# Mutating a minibinder against an IS200/IS605 family transposase

The target is an IS200/IS605 family transposase from Bacteroidales, possibly a single domain of the full protein. Its binding site consists of an exposed β-strand, the sheet surface beside it, and the surrounding loops and helices.

Target sequence: MSHISLTYHIVWRTKFSHHTINVEHERDFYAYVYGFCKRKKCTLYRINSMPDHVHMCLELNPTIALSDFMKTLKQETSKWMKEHREWFPLFEAWGNGYVAFTYSTDARSNLINYIRNQKEHHRKVGFQKEIDKLLIKFKLDPNNNRFLDD

Starting minibinder, 91 residues: MFDEAYDMIDDIGDYLDENYSEESELAFLIRQILEALYNLVEIVEETGININVKLILSYGDDDGNDFVEEYEIKTSEDYLSVLKSLMELVQ

Here is the predicted structure of the unmutated complex.
């Protein structure tokens, strides 16, 4: 038996990487994104955010172009976050870009598990040091910002 | 090949640190790609499995232009080719 499976790992950021995603209400944001994905007939497997960017793992509905999905997602989440200033008083806008990864079906499960587990080990790539430095510069708690989601 | 890929990832990261502000959208997005490529190289090195990956990078400038870059990795040599392309993109 074969199935169409279009698993994406997508990352995007707030405009200028400003720290505007309030961690105290990040679960309210996640719930909104879950609802958005359900309305688009996509399966959201995991979402995690830092104050300045979002990671998402989803099965994209094959009838939707990735570019259209991301455009609408950014538009609707931006509107929603601005309607909830009591939770996200600093939110301004999303950045224009994103990165997305897709994998062949044979590798998907193993690679997703490996990325999840190994992402916490990649402090040696040098990027964790820079992320920690950025967090200290903006006086955010480094232990609350793993580049990989927790 | 794998040592060269790790070295190129480090070189691109160092270049971004030296030449891009912390606010750069492109530098942020390239760093996400570099971390993913590091993970993929490790998986291929440890397991020997053949992994096919498509990377999609979408970003815009302040003038309203949108850019889309697509990269495919089908063979071990494609890691070095993509890394060369990423270095050219940021230079």
């Amino acid at each position: 038996m074969s199935h169409i499976s279009l698993t994406y790992h997508i990352v995007w950021r707030t405009k200028f990487s400003h720290h505007t995603i309030n961690v105290e209400h990040e679960r309210d944001f996640y719930a909104y994104v879950y609802g958005f994905c359900k309305r688009k007939k996509c399966t959201l497997y995991r979402i995690n955010s830092m104050p300045d960017h979002v990671h998402m793992c989803l099965e994209l509905n094959p009838t939707i172009a990735l570019s259209d999905f991301m455009k609408t997602l950014k538009q609707e989440t931006s509107k929603w976050m601005k309607e909830h200033r009591e939770w996200f008083p600093l939110f301004e806008a999303w950045g224009n870009g994103y990165v997305a990864f897709t994998y062949s079906t044979d590798a998907r499960s193993n690679l997703i598990n490996y990325i999840r587990n190994q992402k916490e080990h990649h402090r040696k790539v040098g990027f964790q040091k820079e992320i920690d430095k950025l967090l200290i510069k903006f006086k955010l708690d480094p232990n609350n910002n793993r580049f990989l989601d927790d | 090949m794998f040592d060269e890929a790790y070295d190129m990832i480090d070189d691109i990261g160092d270049y971004l640190d030296e030449n891009y502000s912390e606010e750069s959208e492109l530098a942020f997005l390239i760093r996400q790609i570099l971390e993913a490529l590091y993970n993929l190289v490790e998986i291929v090195e440890e397991t020997g499995i053949n992994i096919n990956v498509k990377l999609i990078l979408s970003y815009g400038d302040d003038d309203g232009n949108d850019f889309v870059e697509e990269y495919e990795i089908k063979t071990s040599e494609d890691y070095l080719s993509v890394l060369k392309s990423l270095m050219e993109l940021v230079q």

Every structure and binding effect described here is computed, and only experiments could confirm them.

In the starting model, the binder's second strand pairs with the target's sheet: K54, I56 and S58 make backbone hydrogen bonds to target T102, A100 and Y98. The binder's second helix lies across target V11, V99 and F101, while the beginning of that helix and the preceding loop meet target R13. Residues belong to the binder unless marked as the target's. Each variant is compared with the working design, meaning the best design so far.

## E22→M

The predicted outcome of E22→M for engagement of the target is a large loss. E22, in the loop before the second helix, only grazes target S17, yet with methionine the binder cannot be placed reliably. So faint a contact does not explain the result, and the working design keeps glutamate.

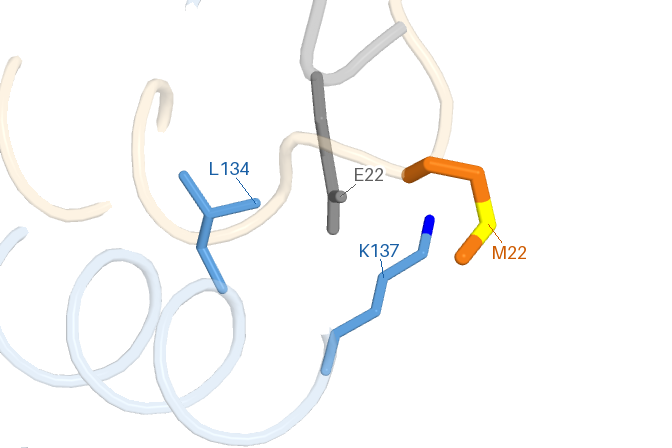
E22→M is overlaid on the earlier pose, with the old side chain in gray, the new one in orange, and target L134 and K137 in blue. In every panel, a dashed line is a polar contact in that particular model; the description keeps to bonds found in a majority of the models.

## E46→F

Predicted affinity for the E46→F variant goes down. E46, on the second helix, has no consistent target contact, and the phenylalanine variant has no dependable binding arrangement. Trading a charge for an aromatic ring may disturb the binder itself, though the contacts offer no explanation. E46 stays.

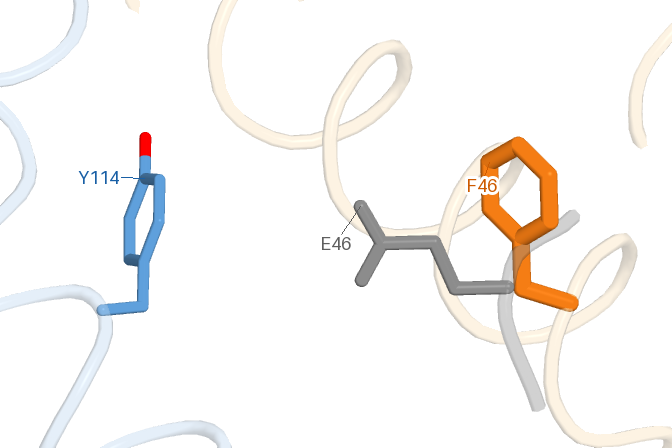
E46→F is shown with target Y114.

## S24→D

With S24→D, the modelled complex stays about as strong as before. Serine and aspartate both merely brush target R13 from this loop position, so the added negative charge appears to find no firm partner. A salt bridge forms elsewhere, between D62 and target K15, without a clear benefit. The mutation is not carried forward.

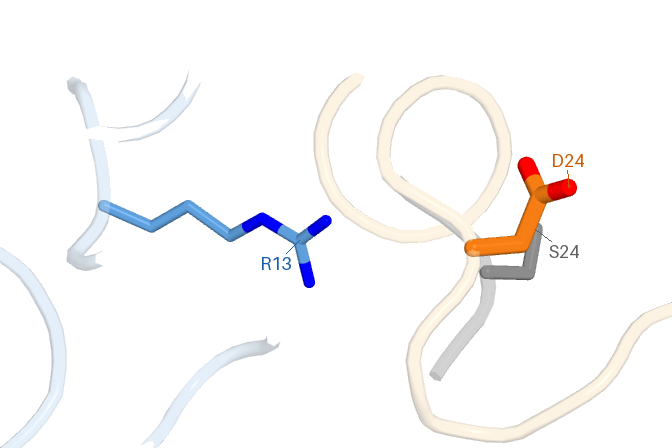
S24→D is shown with target R13.

## E23→G

For target engagement, the computed outcome of E23→G is a severe loss. Loop residue E23 rests against target F16 and hydrogen-bonds to target R13 through its backbone. With glycine, the binder's placement becomes uncertain. Glycine removes the packing side chain and adds flexibility, which could also unsettle the backbone bond. E23 is retained.

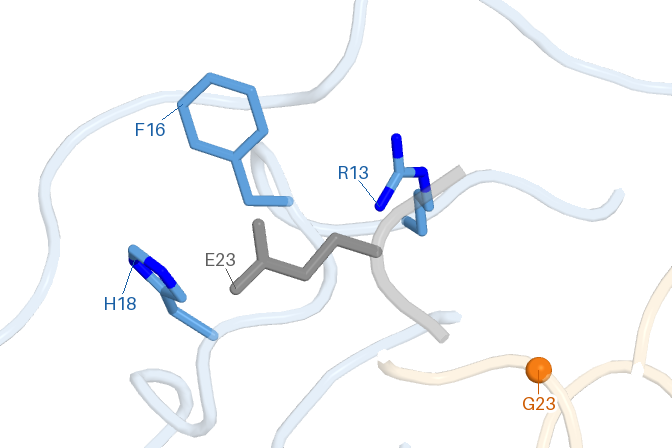
E23→G is overlaid on the earlier pose with target R13, F16 and H18.

## I43→Q

Predicted affinity for the I43→Q variant goes up. Isoleucine at this second-helix position makes no lasting target contact, whereas glutamine lightly touches target N110. Elsewhere, K54 gains packing against target T102, and the G60 backbone gains a hydrogen bond to target N96. A flexible polar side chain may suit this margin of the interface, although the benefit could be indirect. This variant becomes the working design.

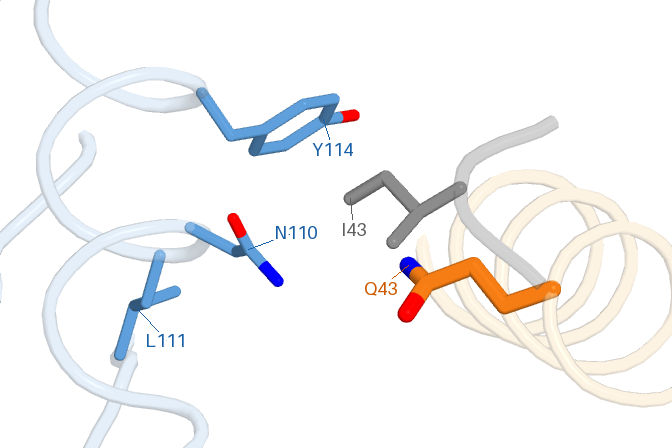
I43→Q is shown with target N110, L111 and Y114.

## E35→V

After E35→V, the complex is predicted to hold much as before. E35, midway along the second helix, hydrogen-bonds to target Y114 and H121 and lies against the latter. Valine cannot make those bonds and only skims target Y114. The bonds apparently add little, perhaps because water can satisfy the same groups. The working design keeps E35.

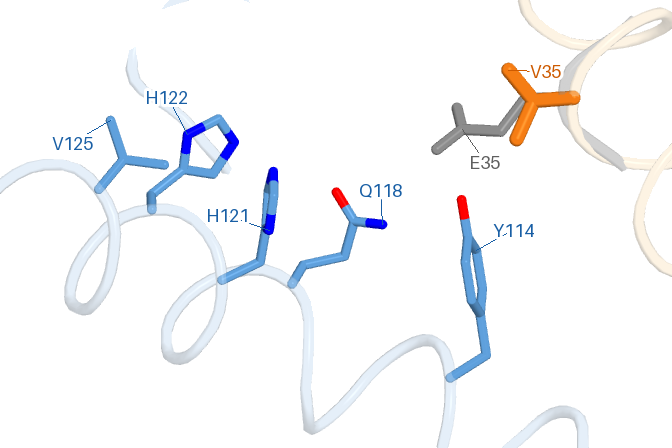
E35→V is shown with target Y114, Q118, H121, H122 and V125.

## L29→V

The modelled outcome of L29→V for binding is a large loss. L29 reaches from the second helix onto target G97, Y98 and V99, and the valine variant yields no convincing complex. Valine is shorter and branches at the β-carbon, next to the backbone, so it probably fits both this surface and the helix less well. Leucine stays.

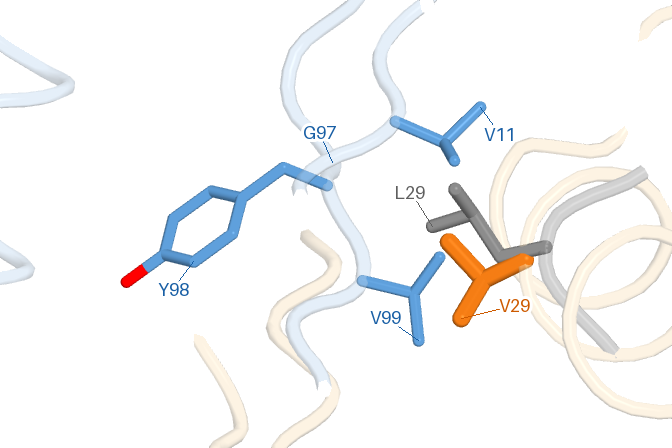
L29→V is shown with target V11, G97, Y98 and V99.

## N52→P

Predicted affinity rises for the N52→P variant. In the working design, N52 sits in the loop before the second strand, in light contact with target T102, Y103 and S104. Proline keeps these touches and adds one with target A107, while the binder shifts and G60 loses its backbone bond to target N96. Because proline restricts the backbone, it may hold the loop in a shape suited to strand pairing. The mutation joins I43→Q in the working design.

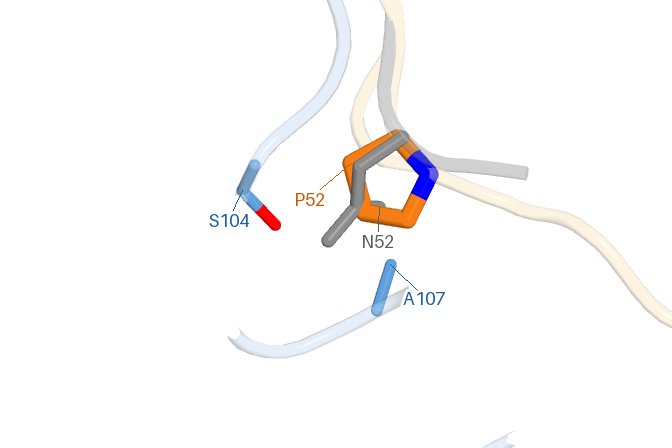
N52→P is shown with target S104 and A107, with the old binder overlaid on the new pose.

## I51→V

With I51→V, the computed strength of the complex is essentially unchanged. I51, on the first strand, grazes target Y103 and L111. The smaller valine makes no regular contact, while E23 gains packing against target F16. Trimming one methyl group seems tolerable here, but the working design keeps isoleucine.

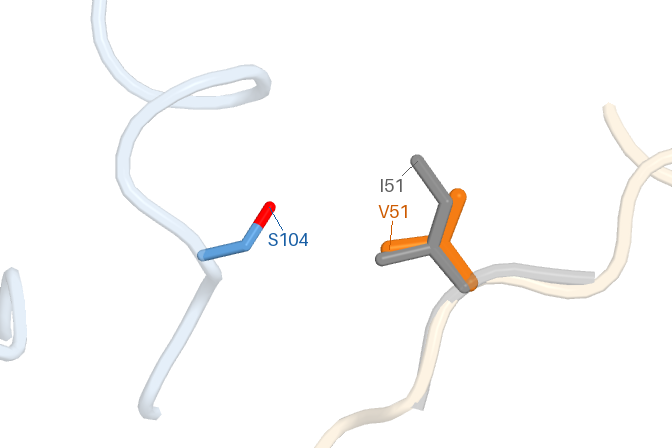
I51→V is shown with target S104, with the old binder overlaid on the new pose.

## L55→R

The expected outcome of L55→R for engagement of the target is a major loss. L55, on the second strand, sits against target F101, and with arginine no reliable docking emerges. The likely problem is a long, charged side chain in a nonpolar contact right beside the paired strands. The mutation is dropped.

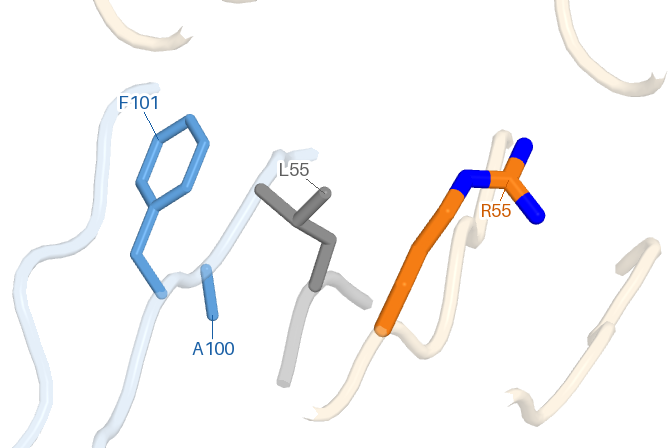
L55→R is overlaid on the earlier pose with target A100 and F101.

## L29→I

Predicted affinity for the L29→I variant falls sharply. Isoleucine keeps leucine's contacts with target G97 and Y98 but misses target V99. Nearby, E25 loses its salt bridge to target R13 and its packing against target G95. Isoleucine matches leucine in size but shares valine's β-branching, which suggests that shape matters here as well as hydrophobicity. L29 remains.

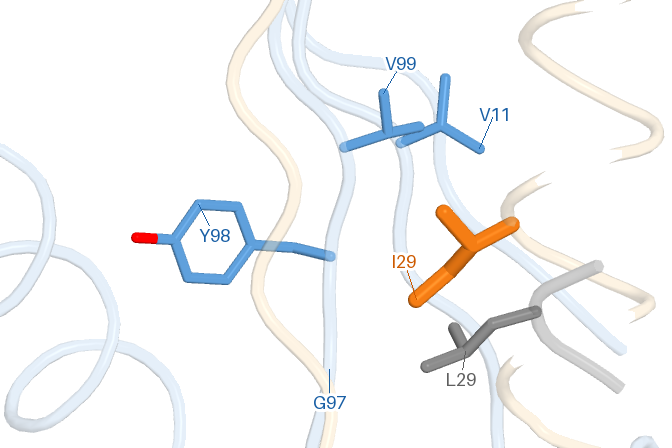
L29→I is shown with target V11, G97, Y98 and V99.

## E25→T

Owing to E25→T, the modelled complex weakens greatly. At the start of the second helix, E25 lies against target R13, G95 and N96, forms a salt bridge with that arginine, and hydrogen-bonds to the backbone of target N96 and G97. Threonine contacts only target R13, through packing and a hydrogen bond. It seems to lack the reach and charge to link both parts of the site.

The binder shifts, and new contacts from E23 to target F16 and from D66 to target N96 do not compensate. E25 is kept.

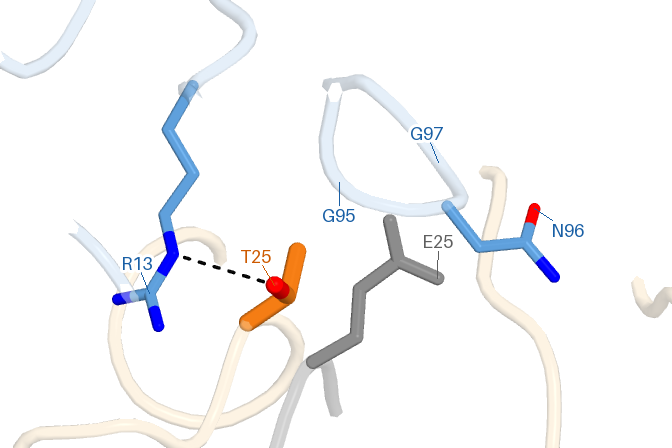
E25→T is shown with target R13, G95, N96 and G97.

## P52→K

The predicted outcome of P52→K for binding is a steep loss. Proline's light contacts with target T102, Y103, S104 and A107 give way to a poorly defined complex. Lysine, like the original asparagine, leaves the loop freer, which supports the idea that rigidity helps here. Its charge may impose a further cost. Proline stays.

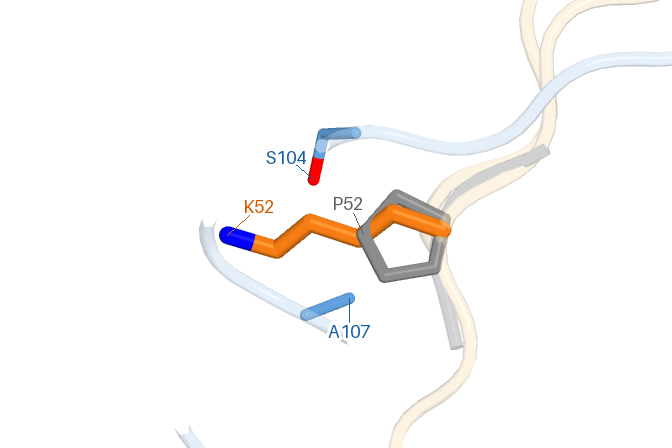
P52→K is overlaid on the earlier pose with target S104 and A107.

## Q32→W

Predicted affinity for the Q32→W variant stays about the same. Q32, on the second helix, rests on target V11. Tryptophan keeps that contact and extends to target H53 and H55 as the binder repositions. The cost of accommodating the large ring may offset its extra packing. The working design retains glutamine.

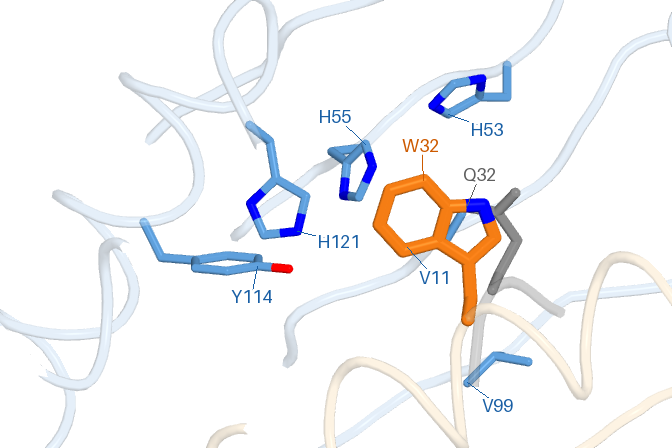
Q32→W is shown with target V11, H53, H55, V99, Y114 and H121.

## I51→W

Owing to I51→W, the complex is predicted to weaken substantially. Isoleucine's slight contacts with target Y103 and L111 disappear, tryptophan finds no stable partner on the target, and the binder moves. Since valine is tolerated, excess bulk is a plausible cause, perhaps through crowding within the binder. I51 is kept.

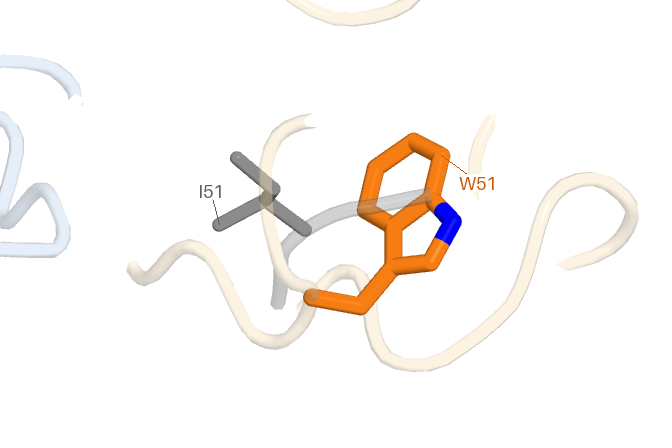
I51→W is shown with the old binder overlaid on the new pose and no target residue near enough to draw.

## L55→I

The computed outcome of L55→I for engagement of the target is an improvement. Both side chains lie against target F101, so the contacts alone do not explain the gain. Isoleucine preserves the nonpolar character that arginine removes, and β-branched residues generally favor strands, so it may steady the strand that pairs with the target. The same substitution is costly at helical position 29, a reminder that setting matters. L55→I enters the working design.

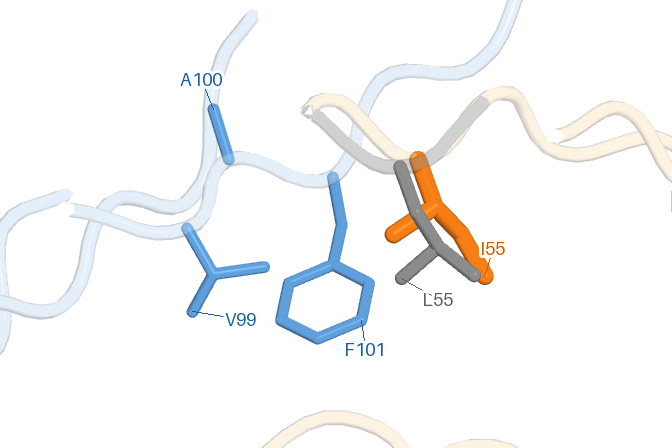
L55→I is shown with target V99, A100 and F101.

## G60→E

Predicted affinity for the G60→E variant remains roughly level. G60, on the second strand, has no persistent target contact in the working design. Glutamate touches and hydrogen-bonds to target N96, the binder shifts, and I33 gains packing against target F101. The new bond may only repay the cost of ordering glutamate and stripping away its water. The mutation is not adopted.

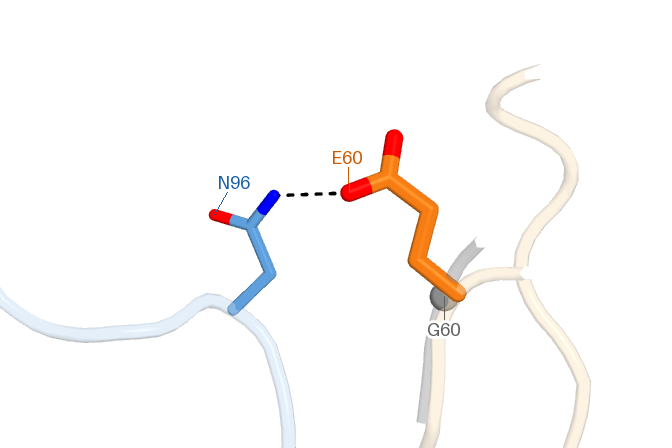
G60→E is shown with target N96.

## Q32→H

Following Q32→H, the modelled complex holds about as well as before. Q32 now contacts target V11 and V99, and histidine keeps only the first. The binder adjusts its position, and I33 gains contact with target F101. Together with the tryptophan variant, this suggests a permissive position where several shapes can cover target V11. Glutamine stays.

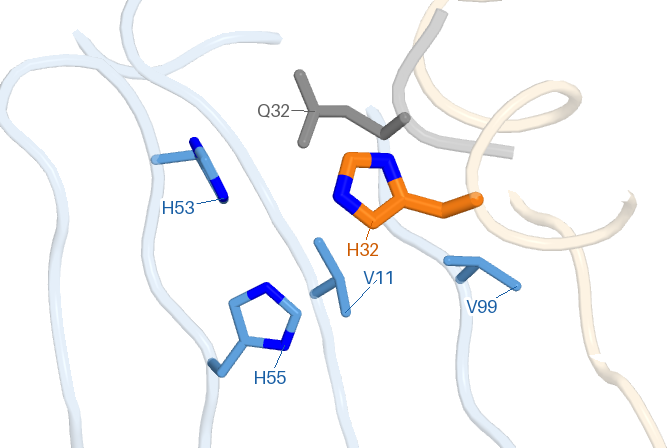
Q32→H is shown with target V11, H53, H55 and V99.

## The final design

The best design overall carries I43→Q + N52→P + L55→I. It is predicted to bind far better than the start, and its interface is modelled with confidence.

Final sequence: MFDEAYDMIDDIGDYLDENYSEESELAFLIRQILEALYNLVEQVEETGINIPVKIILSYGDDDGNDFVEEYEIKTSEDYLSVLKSLMELVQ

In this model, Q43 lies against target L134 and K137, P52 against target A107, and I55 against target F101. Around them, L40 contacts target F138, E42 forms a salt bridge with target K137, and I51 contacts target L111 and L134.

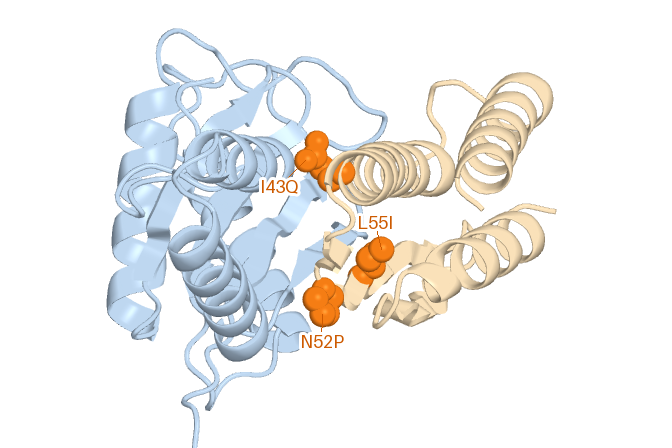
The whole final complex is shown with the target in pale blue, the binder in pale orange, and the side chains from I43→Q + N52→P + L55→I as orange spheres.

## What this target wants from a binder

The predictions favor a binder that pairs a strand with target Y98, A100 and T102 and lays a helix across the adjoining sheet. On the strand, they favor a nonpolar residue at position 55 against target F101, with isoleucine ahead of leucine, and proline in the preceding loop at position 52.

On the helix, they favor leucine at position 29 against target G97 to V99, and glutamate at position 25 to link target R13 with the backbone of target N96 and G97. Glutamine is preferred to isoleucine at position 43, and loop residue E23 supports the contact with target R13 and F16. F28, I33 and A36 add nonpolar packing in the model, though no variant tests them.

The predictions argue against β-branching at position 29, threonine at 25, glycine at 23, a bulky ring at 51, and long positive side chains at 52 or 55. They also disfavor the hydrophobic replacements tried for E22 and E46, although these residues have little or no target contact. Positions 24, 32, 35 and 60 tolerate the mutations tried, but extra contacts there bring no clear gain in predicted affinity.